# Minibinder design against an AraC family regulator from Rhodobacterales

A tyrosine set among leucines marks the binding site on this target, an AraC family transcriptional regulator from Rhodobacterales, possibly represented here by only part of the full protein. The starting design is an 88-residue minibinder with three helices. All structures are computed, so every effect on binding is a prediction rather than a measurement.

Target: MTRHLNLENAIFVQYAAQRLAELGHSSAEIFRAVPFGQSLVGQEEPYTDSRSIASFFQHAAKISEIDLFGLRFGQQTDLRKAGLLGYLALCAPQVLGFLSNLSDYARLFGEALHFDRSQLAETGALTWTYAVDAGTRPEIRGGESRVRTSAPDTAGIELSGQYVEFLVALILSNLRRSSQTRIRLRQVAFCHHRLSGAAEMEEFFGCRVQFGAPENLLRFETDDLTRELATGDPILLRILLQCAASQMKTMMAGERDIASQVEQSISRRLASGTAALETVAQDLGMSPRTLSRKLGDQGTSYFEILEKLREEMATQYLLHSELVLAEIAHLLGYRGLSSFNDAFKRWTGKSPGKFRSGS

Starting design: MLRELNRFWFFFNLRLFFQLVRVLMKEKKEKRKNAKNKEEKEKVDKEAQYVFERIIEIFEPAAPEMSDEDKKEFEKIFKRVKKKFKKL

Predicted starting complex, target first:
Amino acid sequence: MTRHLNLENAIFVQYAAQRLAELGHSSAEIFRAVPFGQSLVGQEEPYTDSRSIASFFQHAAKISEIDLFGLRFGQQTDLRKAGLLGYLALCAPQVLGFLSNLSDYARLFGEALHFDRSQLAETGALTWTYAVDAGTRPEIRGGESRVRTSAPDTAGIELSGQYVEFLVALILSNLRRSSQTRIRLRQVAFCHHRLSGAAEMEEFFGCRVQFGAPENLLRFETDDLTRELATGDPILLRILLQCAASQMKTMMAGERDIASQVEQSISRRLASGTAALETVAQDLGMSPRTLSRKLGDQGTSYFEILEKLREEMATQYLLHSELVLAEIAHLLGYRGLSSFNDAFKRWTGKSPGKFRSGS
Amino acid sequence: MLRELNRFWFFFNLRLFFQLVRVLMKEKKEKRKNAKNKEEKEKVDKEAQYVFERIIEIFEPAAPEMSDEDKKEFEKIFKRVKKKFKKL
Repeated sequence: MTRHLNLENAIFVQYAAQRLAELGHSSAEIFRAVPFGQSLVGQEEPYTDSRSIASFFQHAAKISEIDLFGLRFGQQTDLRKAGLLGYLALCAPQVLGFLSNLSDYARLFGEALHFDRSQLAETGALTWTYAVDAGTRPEIRGGESRVRTSAPDTAGIELSGQYVEFLVALILSNLRRSSQTRIRLRQVAFCHHRLSGAAEMEEFFGCRVQFGAPENLLRFETDDLTRELATGDPILLRILLQCAASQMKTMMAGERDIASQVEQSISRRLASGTAALETVAQDLGMSPRTLSRKLGDQGTSYFEILEKLREEMATQYLLHSELVLAEIAHLLGYRGLSSFNDAFKRWTGKSPGKFRSGS
Repeated sequence: MLRELNRFWFFFNLRLFFQLVRVLMKEKKEKRKNAKNKEEKEKVDKEAQYVFERIIEIFEPAAPEMSDEDKKEFEKIFKRVKKKFKKL
């Protein structure tokens, strides 16, 4: 039985680590609570399991001695650091669009966070869950497939408290700045418990905050949902949405087959030079031998996937940028220009320079 | 270690930038192909240029945590892409 990790973008772990370093903490102290610290090093888009992210934020609060670490850090953090998802939210023309895009495209950021916006437009209610454990997958046989989250993990709910507070503070602070209005909340509820800090939270949210609730909830004043965002850009949003749809399609394919997961792992590591088979296998929680066998069962190999990805990326860089050839070679993970030139000529029959100029 | 993390942020932003440009160029090509006259082609080109400038604007200030060297490299790449985009 293969354990499925509930992977999530760890970019905010990197920013929180940077903040802790600025406060004087050593790298050894900062990363003590992240058992997969090596997996974050060498990833251009950092991913790790949701338990490690939750644990890191609890650790950050502890070593910094800031009880409301998540809440305060979220207020100081630019939502654009969430990448495409952040831009999808900020470019929406109205508050409702901001919240809807975050909810609909949360999968771009990871597998842990699920929103329910079904009551948002009518009642202002946005609820969510944060899954610390992905659960155990049943063995797959033939065409039968059942992908389910585990039963709720109450210990995981408490472990995730700082990170959930961070995410909510991030969302609300950026929404308030983007709308240039103090967007009002009627109700805030968290599943996790707190012994202290409620007064500062209530000051930030502008209403009472419930802990130990059956669900995580933000209830907005519905009149605020139609307020315009100063960052709104419906023309740019059209392009962002097309990019998001394409990435969602690729991610859903990656969840269903190993070759797509390998491609994603390689693409995150390529420019840093850390996309070796051994490292990719480690990202996927298996031995290199097991990974090679599974890829072979699908009629492909690690090398074929790497070569195809490199060719596709090289073609895009050559056609759509003025990057010098050495820069392209670096972005594709080649050690030097001659290696790139040889590979590209093999793929296309032309040198990169001739391809760019003669196309 | 933290310097390496900032460098990874640089590459992450660069990858997203080229993904957006690729989508824009694909859309431009399709609309231009379907344009019936020179005036419609010029409208498509102007709209695509406006969107491209908006994409640039969201990434030019994106890296306050980058080293000065990485910021300069990012700006050089943007300048080159701007030049290439005007040719297409």

Binder helix 1 makes most of the contacts, including those of Leu16 with that tyrosine, target Tyr87. Each variant is made from the best design so far and compared with it. Mutated residues always belong to the binder, and the residues they contact belong to the target.

Variant 1 combines M1F, F12M, R15K and K84L. Met1 rests on Phe31, Phe12 on Glu45 and Gly83, and Lys84 on His320, while Arg15 forms a salt bridge with Glu44. The modelled interface is essentially unchanged, and the starting design stays. Phe1 also reaches Ala21, Ser27 and Ile30, Met12 shifts to Ile11 and Lys81, Lys15 keeps the bridge, and Leu84 has no steady partner. Gains and losses may cancel.

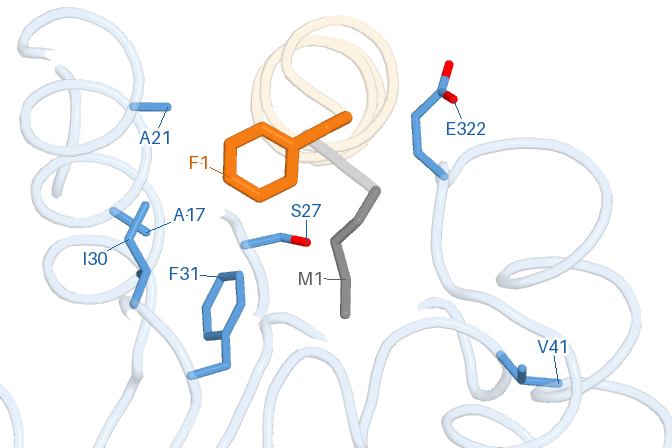
M1F near target Ala21, Ser27, Ile30 and Phe31, with the old side chain gray, the new one orange and target residues blue. Dashes in these pictures mark polar contacts in a single prediction; the discussion ignores those that don't recur across predictions.

Variant 2 makes L5F and F12R in helix 1, where Leu5 touches Gln14 and Phe12 lies against Glu45 and Gly83. The modelled interface improves, and both mutations are carried forward. Phe5 spans Gln14 and Val41, while Arg12 packs against Ile11 and Glu45. The larger ring probably covers more surface, and arginine plausibly suits the acidic loop better than phenylalanine, but their contributions cannot be separated.

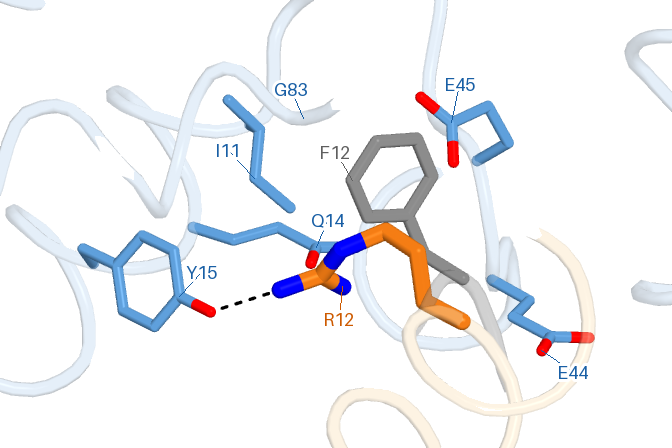
F12R among target Ile11, Gln14, Tyr15, Glu44 and Glu45.

Variant 3 is K76R, at a helix 3 lysine that only grazes Glu322. It makes no real difference to the modelled interface and is not kept. Arginine offers the same charge and the same marginal contact.

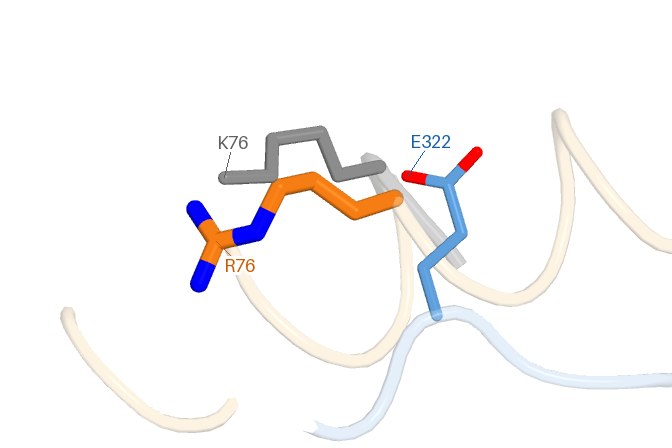
K76R beside target Glu322.

Variant 4 brings together L24G, E65D, R80N and K84Y. Leu24 brushes Ile239, Glu65 pairs with Lys81, Arg80 hydrogen-bonds to the backbone of Ser321, and Lys84 skims Leu319. The modelled interface holds level, and the set is dropped. Gly24 remains marginal and the shorter Asp65 loses the salt bridge, while Asn80 hydrogen-bonds to Glu322 and Tyr84 lies on His320. Either these contacts matter little or the changes offset each other.

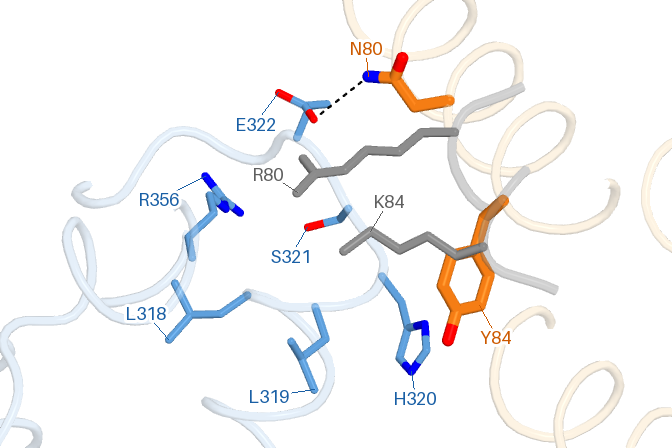
R80N and K84Y near target Leu319, His320, Ser321 and Glu322.

Variant 5, E47R, reverses the charge of a helix 2 glutamate that forms a salt bridge with Arg238. The modelled interface stays about the same, as does the best design so far. Arg47 now puts a positive charge near another, apparently at little cost, which suggests that this bridge is dispensable.

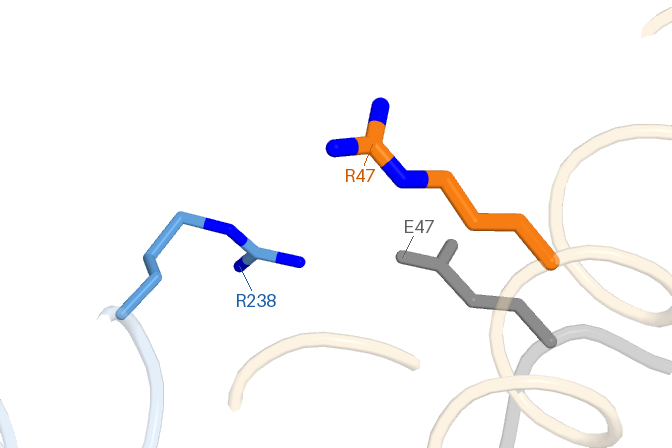
E47R next to target Arg238.

Variant 6 carries F11K, R12H, R54S and V81L. Phe11 contacts Glu44, Leu323 and Leu331, and Arg12 contacts Ile11 and Glu45. Arg54 pairs with Asp233 and leans on Leu236, and Val81 touches His320. The modelled interface deteriorates, so none is kept. Lys11 abandons the leucines, His12 hydrogen-bonds to the Glu44 backbone, Ser54 hardly reaches its partners, and Leu81 has no steady contact. Lost nonpolar packing and the lost salt bridge are both plausible causes.

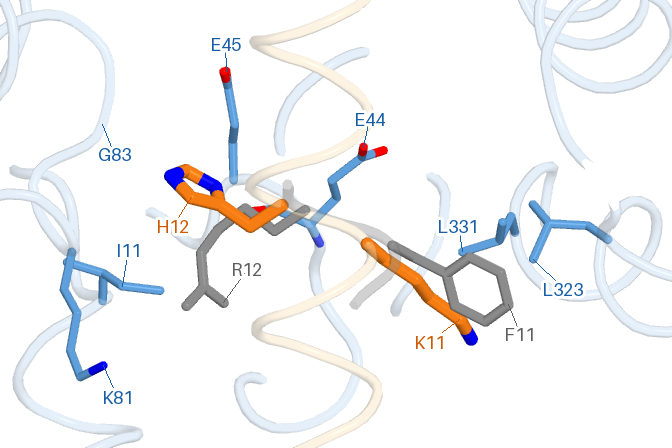
R12H and F11K near target Ile11, Glu44, Glu45, Leu323 and Leu331.

Variant 7 pairs L2F with E47R. Leu2 just reaches Gln18, and Glu47 bridges to Arg238. No clear change in the modelled interface follows, and the pair is set aside. Phe2 spreads over Ala17, Gln18 and Ala21, while Arg47 has no steady partner. Since E47R alone is neutral, the extra packing at the binder's N-terminus seems to add little.

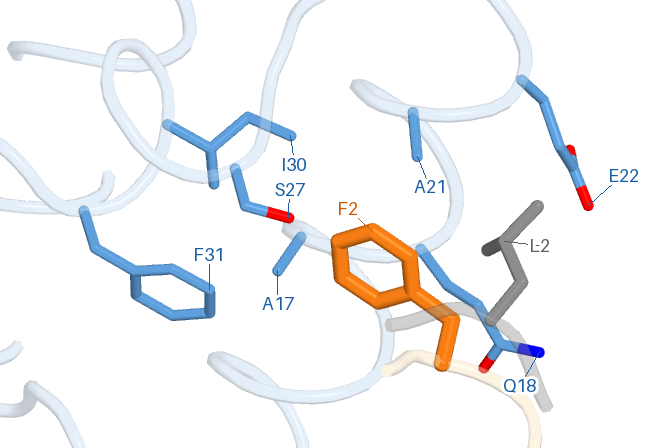
L2F against target Ala17, Gln18 and Ala21.

Variant 8, Q19G, removes a helix 1 side chain in light contact with Cys243 and Gln247. The modelled interface is much as before, and Gln19 stays. Gly19 only grazes Cys243, and elsewhere binder Arg12 gains a hydrogen bond to Gln14. The glutamine probably contributes little.

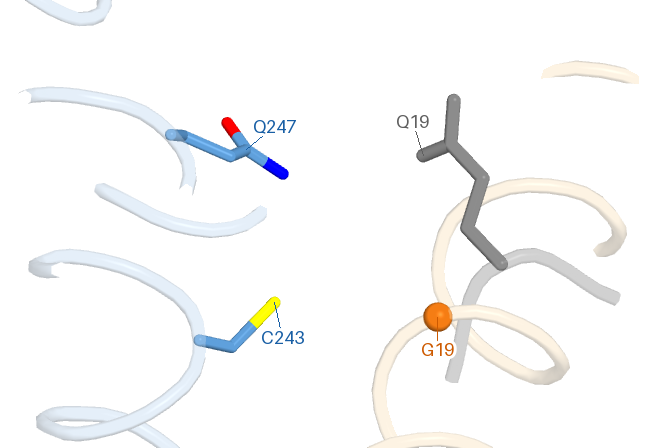
Q19G near target Cys243 and Gln247.

Variant 9 makes L2T and E47Q, again replacing the leucine near Gln18 and the glutamate paired with Arg238. The modelled interface neither improves nor deteriorates, and neither mutation is kept. Thr2 skims Gln18, Gln47 skims Ile235 and Arg238, and binder Met1 leaves Phe31. Both mutated positions appear tolerant.

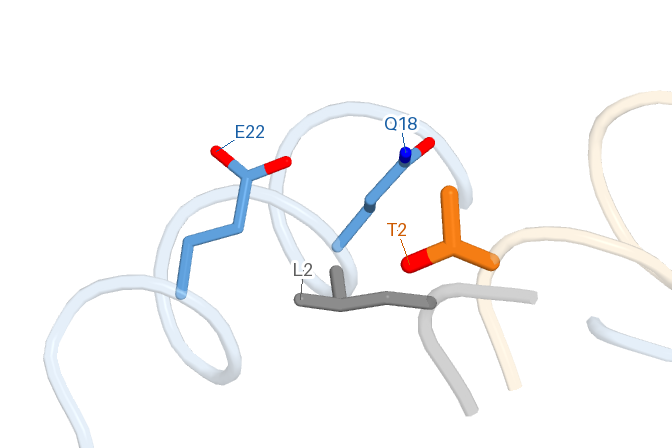
L2T near target Gln18 and Glu22.

Variant 10 combines F11L, L24I, E27R and R54Q. Phe11 sits against Glu44, Leu323 and Leu331, and Leu24 brushes Ile239. Glu27 pairs with Arg238 and hydrogen-bonds to Gln242, while Arg54 engages Asp233 and Leu236. The modelled interface deteriorates sharply, and the set is discarded. Leu11 keeps Glu44 and Leu331, and Ile24 remains marginal. Arg27 packs on Ile239 but brings its charge close to Arg238, and Gln54 loses the bridge to Asp233. The disrupted charge pairs are the likeliest cause, though neither is tested alone.

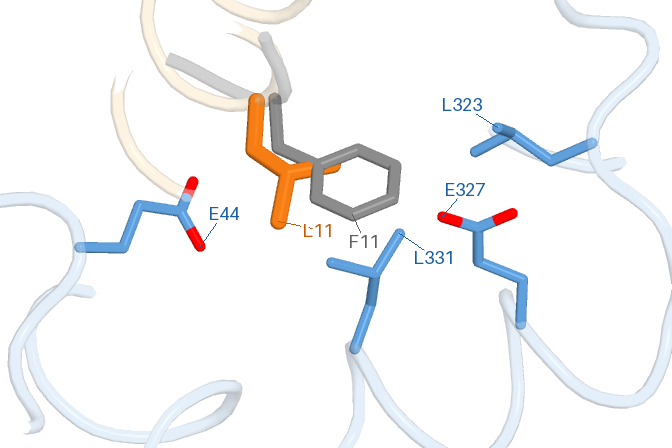
F11L near target Glu44, Leu323, Glu327 and Leu331.

Variant 11 is V23T, at a helix 1 valine nestled against Ile239, Gln242 and Cys243. Here the modelled interface improves, making this the best design so far. Thr23 touches the same residues, and binder Trp9 loses contact with Tyr15. Threonine has valine's branched shape plus a hydroxyl that might suit this partly polar spot, but the contacts do not explain the gain.

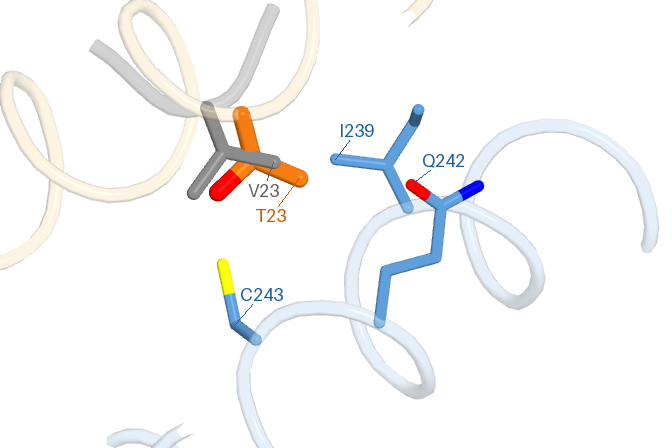
V23T against target Ile239, Gln242 and Cys243.

Variant 12 carries L16V, E27R, K76G and I77V. Leu16 packs against Leu84 and Tyr87, Glu27 engages Arg238 and Gln242, Lys76 touches Glu322, and Ile77 touches Ser321. The result is a large deterioration of the modelled interface, and nothing is carried forward. Val16, Gly76 and Val77 have no steady contacts. Arg27 still hydrogen-bonds to Gln242 but faces the like charge of Arg238. Its presence in variant 10 too makes it a suspect, alongside the lost packing.

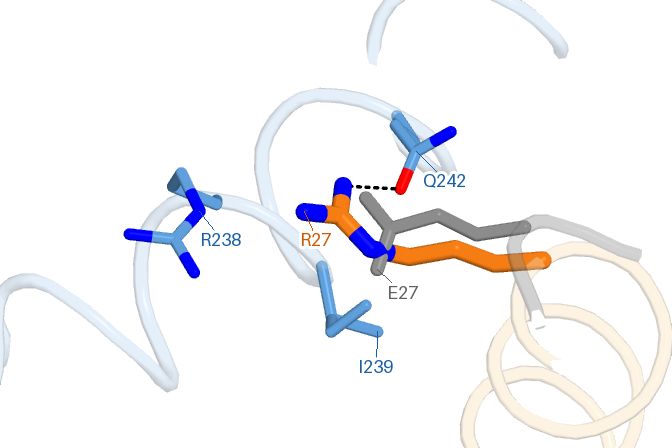
E27R near target Arg238, Ile239 and Gln242.

Variant 13, I77S, changes the helix 3 isoleucine resting on Ser321. The modelled interface deteriorates, so Ile77 stays. Ser77 only brushes His320, and farther away binder Trp9 and Thr23 lose Lys81 and Cys243, respectively. A bulky nonpolar side chain probably helps seat helix 3.

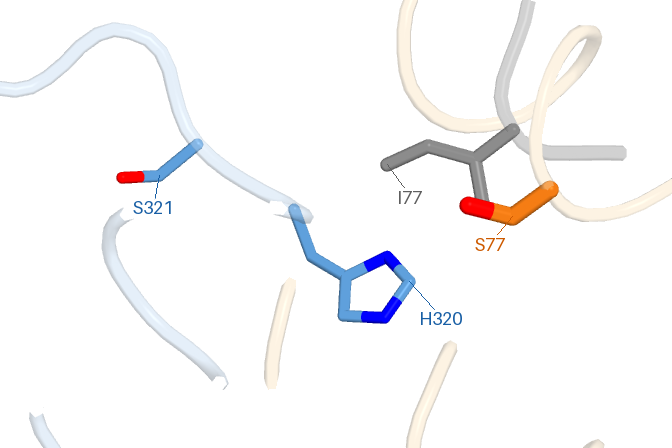
I77S near target His320 and Ser321.

Variant 14 is R7L, at a helix 1 arginine that forms a salt bridge with Glu327. With this mutation the modelled interface deteriorates, and Arg7 is retained. Leu7 finds no steady partner, and binder Arg15 loses its bridge to Glu45. New packing by binder Leu14 and Phe18 apparently cannot make up for the missing charge pairs.

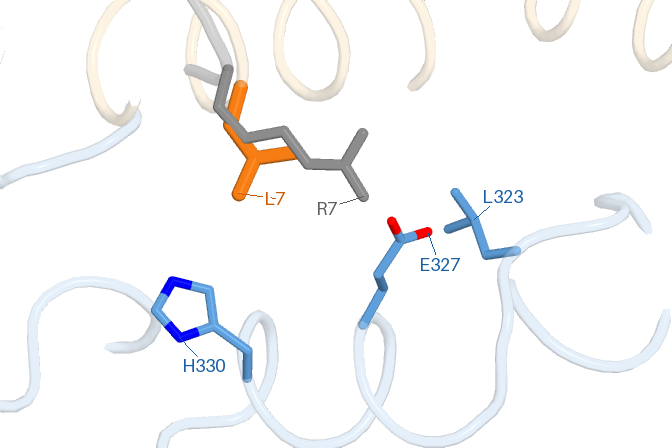
R7L near target Leu323, Glu327 and His330.

Variant 15 pairs L16V with L24E. Leu16 lies against Leu84 and Tyr87, and Leu24 grazes Ile239. The modelled interface deteriorates markedly, and both leucines stay. Val16 keeps Tyr87 but loses Leu84, Glu24 gains a salt bridge to Arg238, and binder Leu20 leaves Cys243. As in variant 12, valine may be too short for its patch, and it also favors helices less than leucine does. A charge beside Ile239 could add to the cost.

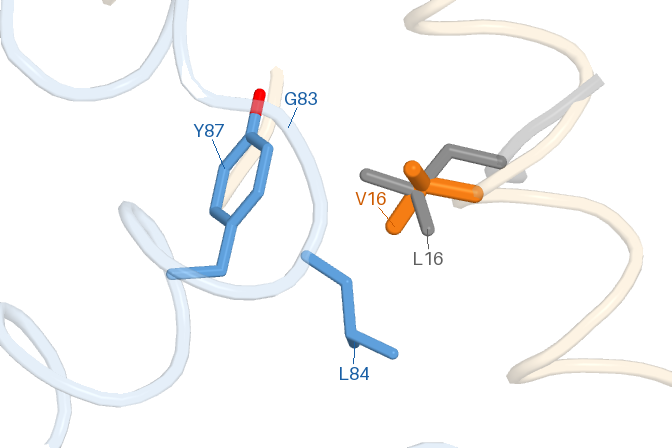
L16V near target Gly83, Leu84 and Tyr87.

Variant 16 makes F11L, R15K, F18L and V81T. Phe11 contacts Glu44, Leu323 and Leu331, Arg15 bridges to Glu44 and Glu45, and Phe18 and Val81 both touch His320. The modelled interface improves, and all four are kept. Leu11 lies against Glu44 and Ala271, Lys15 keeps the Glu44 bridge, Leu18 settles on Tyr317 and Leu323, and Thr81 skims Glu322. Binder Arg7 gains a hydrogen bond to His330, and binder Phe8 reaches Val41 and Ser272. Smaller side chains may let helix 1 fit more closely, though no single mutation can be credited. F11L's presence here suggests that it is not the main problem in variant 10.

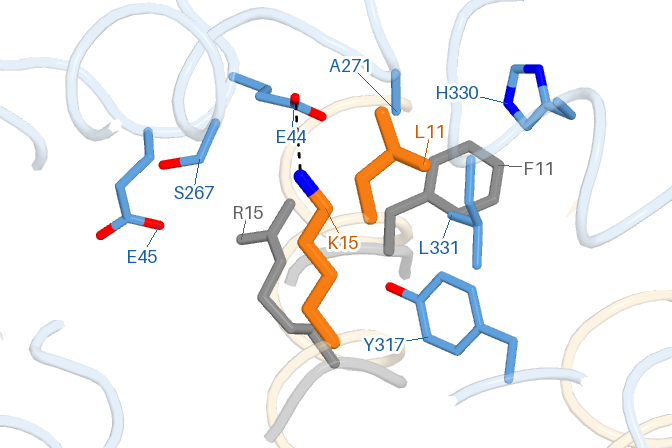
F11L and R15K near target Glu44, Glu45, Ala271 and Leu331.

The best design overall is variant 16, which carries L5F, F11L, F12R, R15K, F18L, V23T and V81T. Its interface is modelled with confidence and is predicted to be far better than that of the starting design.

Final design: MLREFNRFWFLRNLKLFLQLVRTLMKEKKEKRKNAKNKEEKEKVDKEAQYVFERIIEIFEPAAPEMSDEDKKEFEKIFKRTKKKFKKL

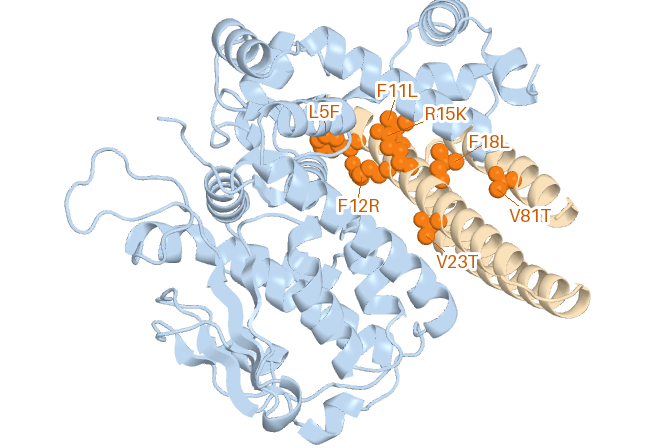
The final complex, with the target pale blue, the binder pale orange and side chains that differ from the start as orange spheres.

The predictions favor a binder whose first helix combines nonpolar packing with matched charges. They support leucine at binder position 16 against target Leu84 and Tyr87, threonine over valine at 23, and isoleucine over serine at 77. Phenylalanine at 5 and leucines at 11 and 18 also fit, although these arrive with other mutations. Positive side chains at binder positions 7, 12 and 15 suit the acidic surfaces around target Glu327, Glu44 and Glu45, with the clearest evidence for Arg7.

Binder Glu27 opposite target Arg238, and binder Arg54 opposite target Asp233, look worth preserving, though neither is changed alone. The modelled results argue against arginine at 27, valine at 16, serine at 77 and leucine at 7. Binder positions 2, 19, 47 and 76 tolerate the substitutions tried, and added contacts near the binder's N-terminal tip bring no predicted benefit.